User: How does this nanobody sit on its target, a DUF6968 domain-containing protein from Streptomyces?

Target: MTPAAHPLGTLIADRRLEAVPRAGEGAPFPLALELGAPYPDPDPSGDWICPCRIDGLDGSEVHEVHGIDGIQALTLAADLLRRLLAQEAEERGLTFTWLGEPGLHAADVLH

Starting nanobody: EVQLQASGGGFVQPGGSLRLSCAASGSLSDFYLVGWFRQAPGKEREFVSAIYLSGSDKSYYADSVKGRFTISRDNSKNTVYLQMNSLRAEDTATYYCAPVIITSKGVFVLYWGQGTQVTVSS

Expert: All structures and outcomes here are computed, with no experiment behind them. Numbering is sequential along each chain, not by an antibody scheme.

CDR3 runs alongside a target strand, with I102 and S104 making backbone hydrogen bonds to target H66 and E64. Its I101, F108 and L110 cover a helical patch formed by target L80, R83 and L84. In CDR2, Y52 and K58 meet target D47 and I68. This design is the first baseline.

User: What does Y52L/T103L/S104I do?

Expert: Predicted affinity falls. The candidate removes the hydroxyls through which Y52 and S104 bond to target D47 and E64. That may matter, but no reliable binding arrangement emerges to show the new contacts.

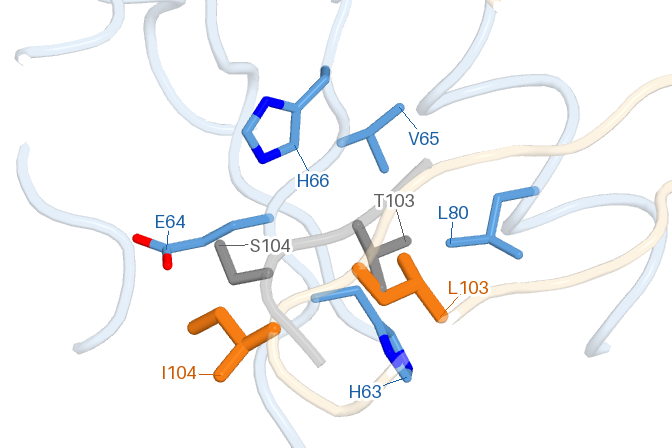
S104I and T103L near target E64, V65 and H66, with old side chains gray, new ones orange and target residues blue. In every panel, a dashed line is a polar contact in that particular model; the text follows the consensus of the predictions, so the two can differ.

User: And Y52S/L110V?

Expert: It is predicted to be neutral, so the baseline stays. Serine gives up tyrosine's contacts with target D47 and I68, while V110 still rests on target R83. The nanobody shifts, and K58 loses its salt bridge to target D47, but Y32 bonds there instead, perhaps compensating.

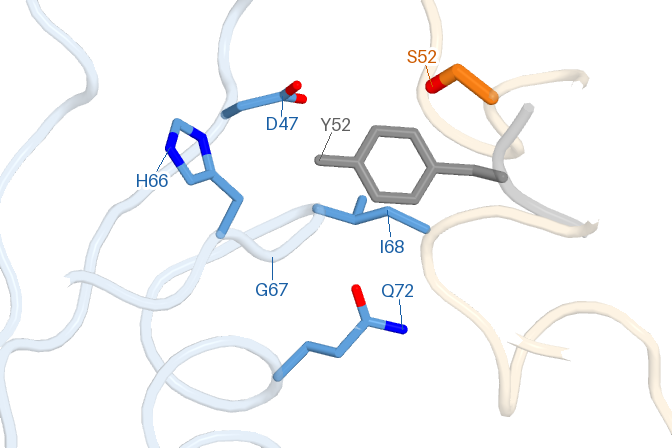
Y52S beside target D47 and I68.

User: What about S104Y/K105R?

Expert: Predicted affinity is much lower. In the baseline, S104 bonds to target E64 through backbone and side chain, and K105 pairs with target E61. Arginine keeps the charge, making tyrosine's bulk the likelier problem, though the modelled complex is too uncertain to confirm that.

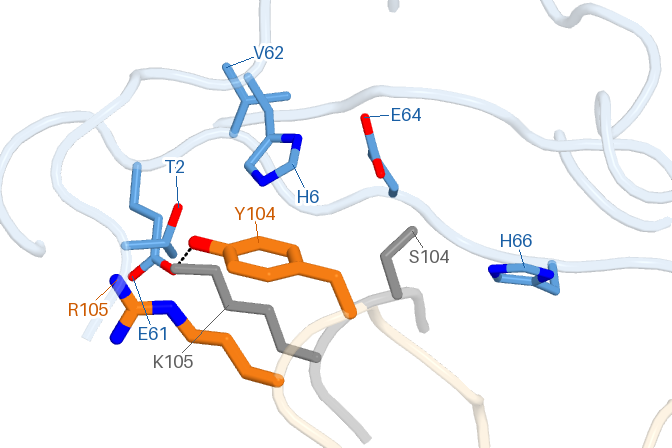
S104Y and K105R near target E61, E64 and H66.

User: How does T103F/F108Y fare?

Expert: Predicted affinity is about the same. F103 reaches target H63, V65 and L80, where threonine only grazes the strand, and Y108 adds target R83. However, the nanobody moves and S104 loses its side-chain bond to target E64, possibly offsetting the extra packing. Neither substitution is kept.

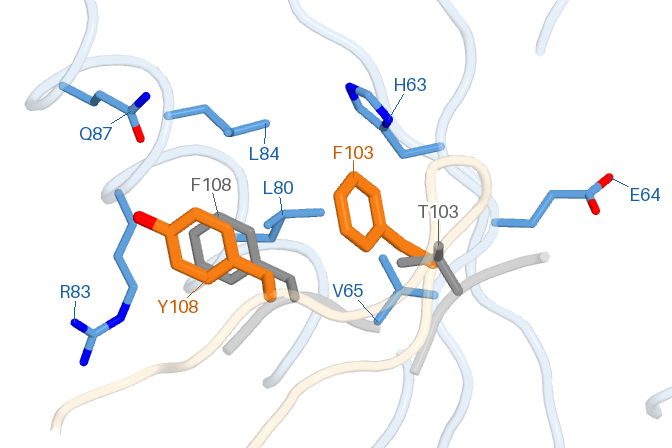
T103F and F108Y among target H63, V65, L80 and R83.

User: What happens with Y52F/S104Y?

Expert: This is expected to be a much weaker binder. Phenylalanine cannot make Y52's hydrogen bond to target D47, and a large ring again replaces the serine beside target E64. The candidate cannot be placed reliably, so crowding at 104 remains an inference.

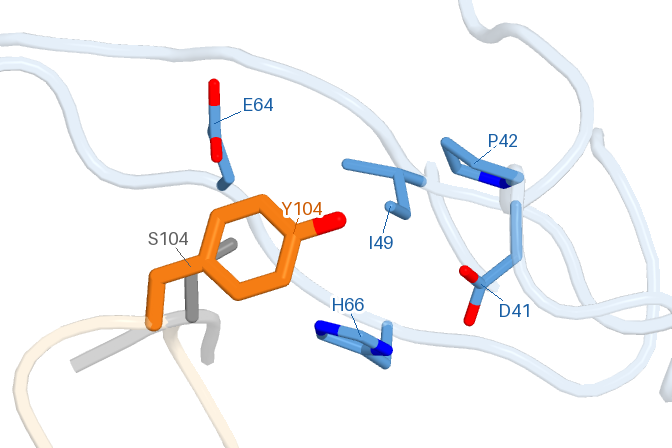
S104Y near target I49, E64 and H66.

User: And Y32R/Y52S/S104G?

Expert: Predicted affinity holds level, and the baseline stands. In CDR1, R32 takes over the salt bridge to target D47 from K58 as the nanobody shifts, while S52 loses steady contact. Glycine keeps the backbone bond to target E64, suggesting that smallness matters more at 104 than the hydroxyl.

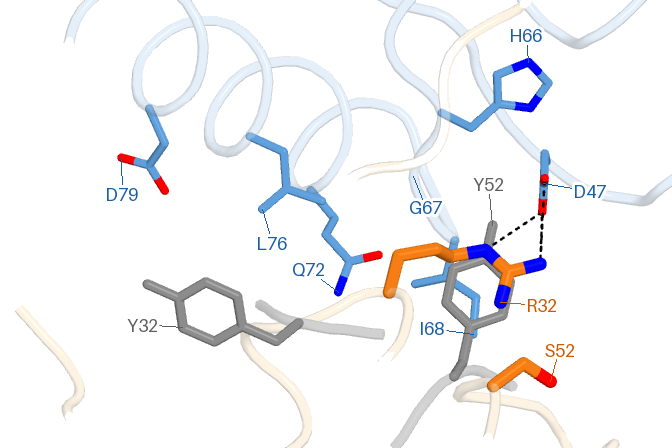
Y32R and Y52S around target D47, G67 and I68.

User: What does I102Y/T103N give?

Expert: It is predicted to be strongly deleterious. Both substitutions lie in the stretch paired with the target strand, where I102 leans on target H66 and T103 makes little contact. Without a dependable model of the complex, the cause is unclear.

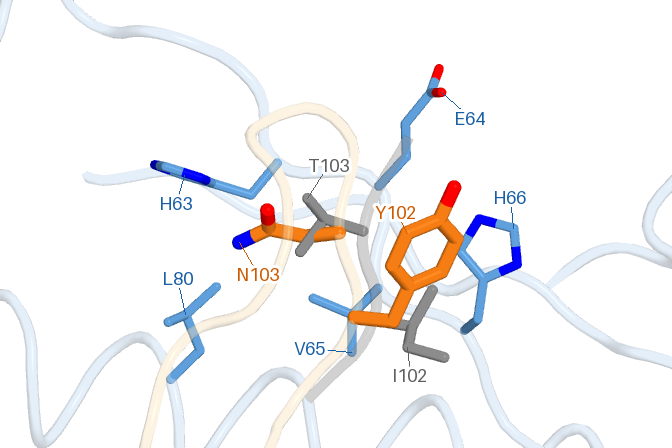
I102Y and T103N along target E64, V65 and H66.

User: How about I101D/T103V?

Expert: Predicted affinity falls sharply. I101 normally nestles against hydrophobic target V65 and L80, where burying aspartate's charge would probably be costly. No trustworthy arrangement is found, and T103V could contribute too.

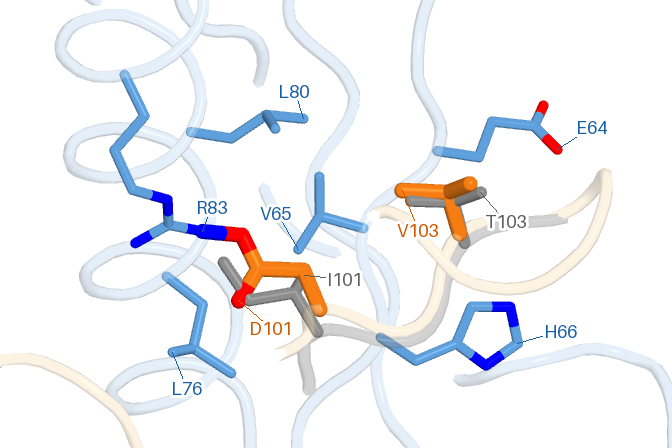
I101D and T103V near target V65, L76 and L80.

User: And D30S/K58R/I102L?

Expert: Predicted affinity rises, and this candidate becomes the baseline. R58 keeps the salt bridge to target D47, L102 keeps the backbone bond and packing at target H66, and S30 just brushes target L76. Nearby, F31 gains a backbone bond to target Q72, and Y32 a hydrogen bond to target D47. CDR1 may be better seated, but no single substitution can take the credit.

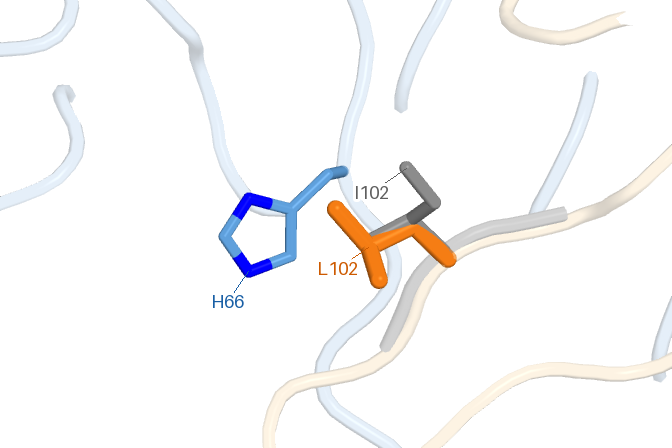
I102L beside target H66.

User: What does I101L/K105I/L110I do to that baseline?

Expert: A much weaker binder is expected. L101 retains target L76 and L80 but loses target V65, and I110 trades a backbone bond to target R83 for packing. Uncharged I105 cannot form lysine's salt bridge with target E61, and S104's side-chain bond to target E64 also goes. Together these losses plausibly loosen CDR3.

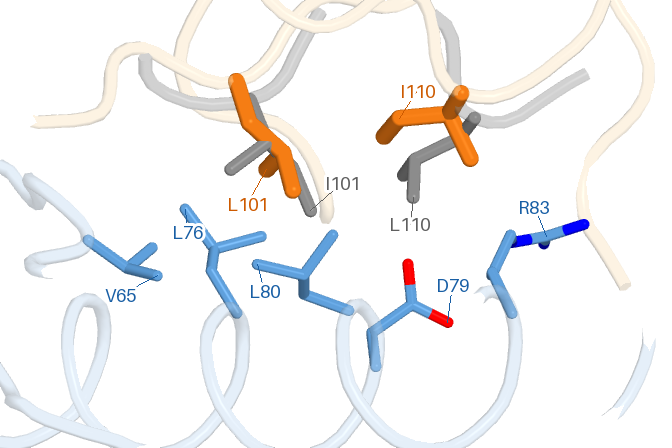
I101L and L110I near target V65, L80 and R83.

User: What about L102Y/T103Y/L110I?

Expert: This is predicted to be neutral and is not carried forward. Y102 preserves the contacts with target H66, and Y103 reaches target H63, V65 and L80. Against that, I101 loses target V65, and I110 lacks the backbone bond to target R83. Tyrosine can apparently fit at 102, so its size alone is unlikely to explain I102Y/T103N.

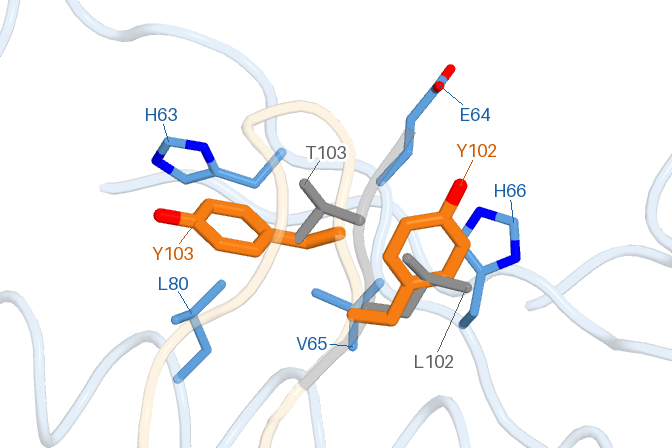
L102Y and T103Y beside target H63, V65, H66 and L80.

User: And F31V/L110Y?

Expert: Predicted affinity is much higher, making this the new baseline. Where leucine offers a backbone bond to target R83, Y110 lies against target D79 and R83 and hydrogen-bonds to that aspartate. A ring with a polar tip seems well suited to this charged part of the helix. V31 loses the backbone bond to target Q72, while Y32 moves from target D47 toward target T75 and Y52 gains target G67. Either substitution may contribute.

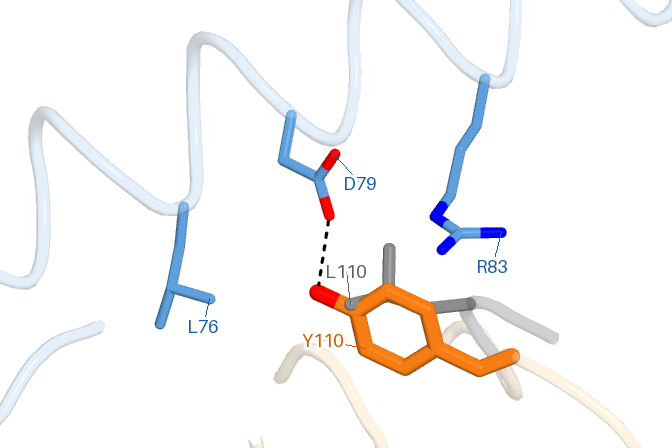
L110Y beside target L76, D79 and R83.

User: How does L102Y/F108M compare?

Expert: Predicted affinity is essentially unchanged, and the baseline remains. Y102 adds packing on target H66 to the existing backbone bond, while M108 keeps target L80 but loses target L84. A flexible hydrophobic side chain appears tolerable at 108, at least in this pairing.

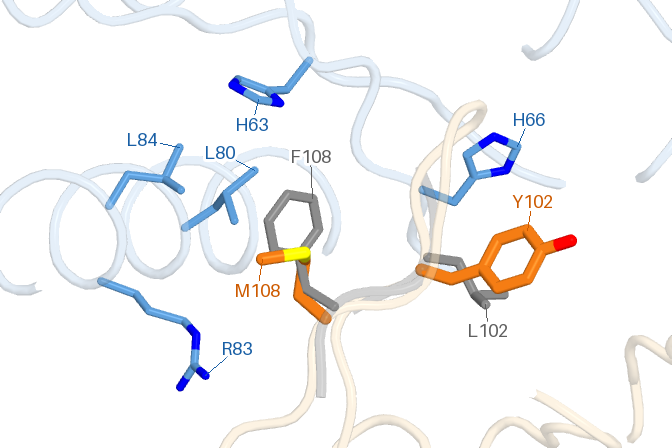
L102Y and F108M near target H66, L80 and L84.

User: What happens with S54L/Y110Q?

Expert: It is predicted to be deleterious. Position 54 only skims target I68 either way. Q110 still hydrogen-bonds to target D79 but no longer packs against it, and Y32 loses its packing on target Q72 and T75. New hydrogen bonds appear elsewhere, yet seemingly do not replace that close fit.

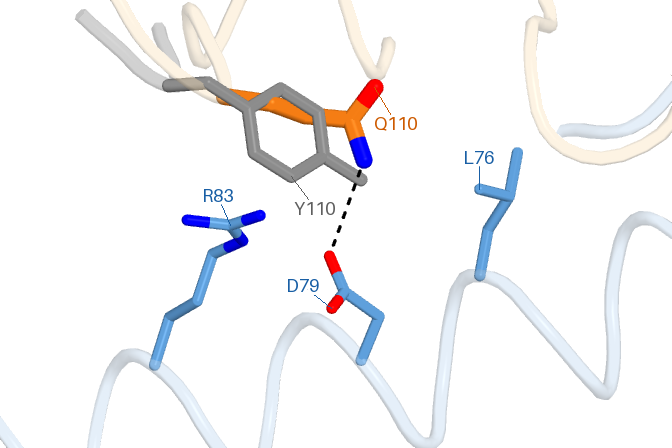
Y110Q beside target D79 and R83.

User: And Y32Q/T103H/Y110Q?

Expert: Here predicted affinity falls steeply. Q32 contacts target D47, H66 and G67, abandoning tyrosine's place on target Q72, T75 and L76. H103 exchanges target E64 for target L80, and Q110 makes hydrogen bonds without the ring's packing. The nanobody shifts, and Y52 loses target G67 and I68. Removing both tyrosines from the helix is a plausible cause.

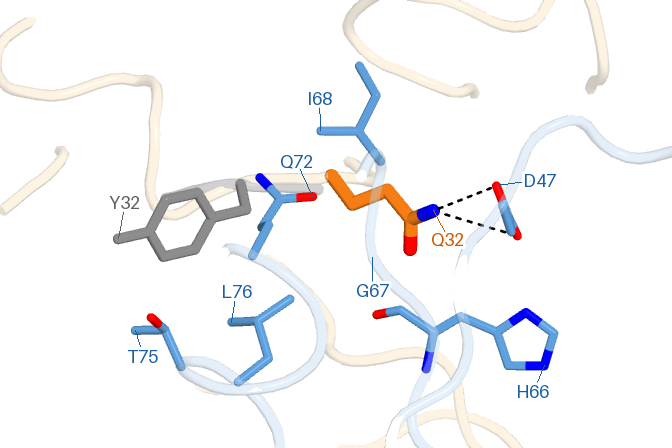
Y32Q among target D47, H66, Q72 and L76.

User: What does L53T/G106N do?

Expert: The pair is predicted to be beneficial and is kept. Position 53 has no steady target contact before or after, and N106 merely grazes target E61. Y110 gains a backbone bond to target R83, but the substituted residues' own contacts do not explain the improvement.

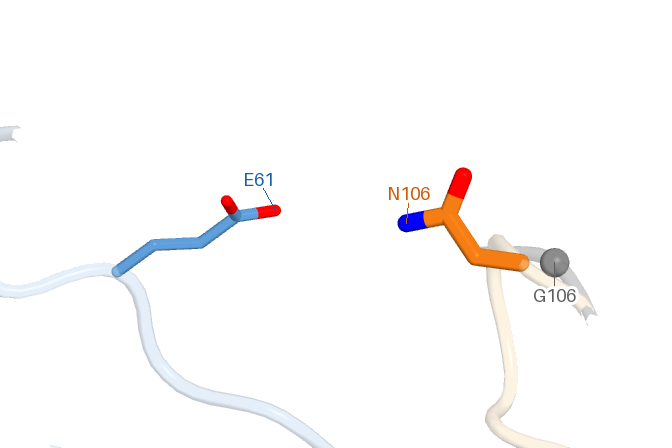
G106N near target E61.

User: Which design is best overall, and what does this target want from a binder?

Expert: The best carries D30S/F31V/L53T/K58R/I102L/G106N/L110Y. Its interface is confidently modelled, and it is expected to be a much stronger binder than the start.

Final nanobody: EVQLQASGGGFVQPGGSLRLSCAASGSLSSVYLVGWFRQAPGKEREFVSAIYTSGSDRSYYADSVKGRFTISRDNSKNTVYLQMNSLRAEDTATYYCAPVILTSKNVFVYYWGQGTQVTVSS

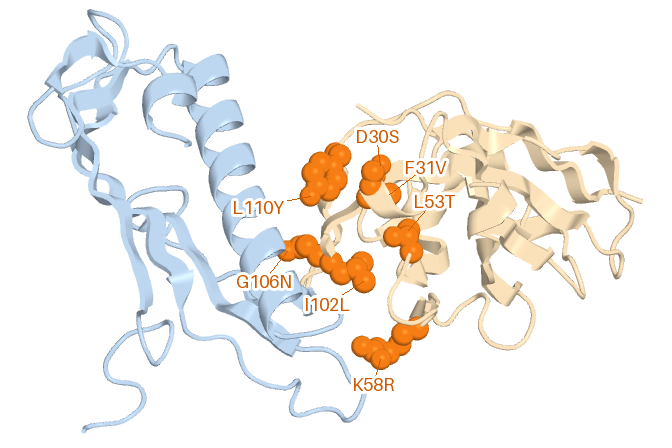
The final complex, with the target pale blue, the binder pale orange and side chains that differ from the start as orange spheres.

The predictions favor a CDR3 whose backbone pairs with target H66 and E64 through positions 102 and 104. Position 102 accepts isoleucine, leucine or, in some settings, tyrosine, while 104 seems to need a small residue. Hydrophobic I101 and F108 cover the patch around target L76 and L80, and tyrosines at 32 and 110 lie along the helical surface from target Q72 to R83. Around target D47, the favored partners are a positive charge and hydrogen-bond donors, supplied by R58, Y52 and framework Y60.

The predictions argue against bulk at 104, charge at 101, losing the positive residue at 105, and glutamine in place of the helix-facing tyrosines. Because every candidate combines substitutions, each of these preferences is an inference.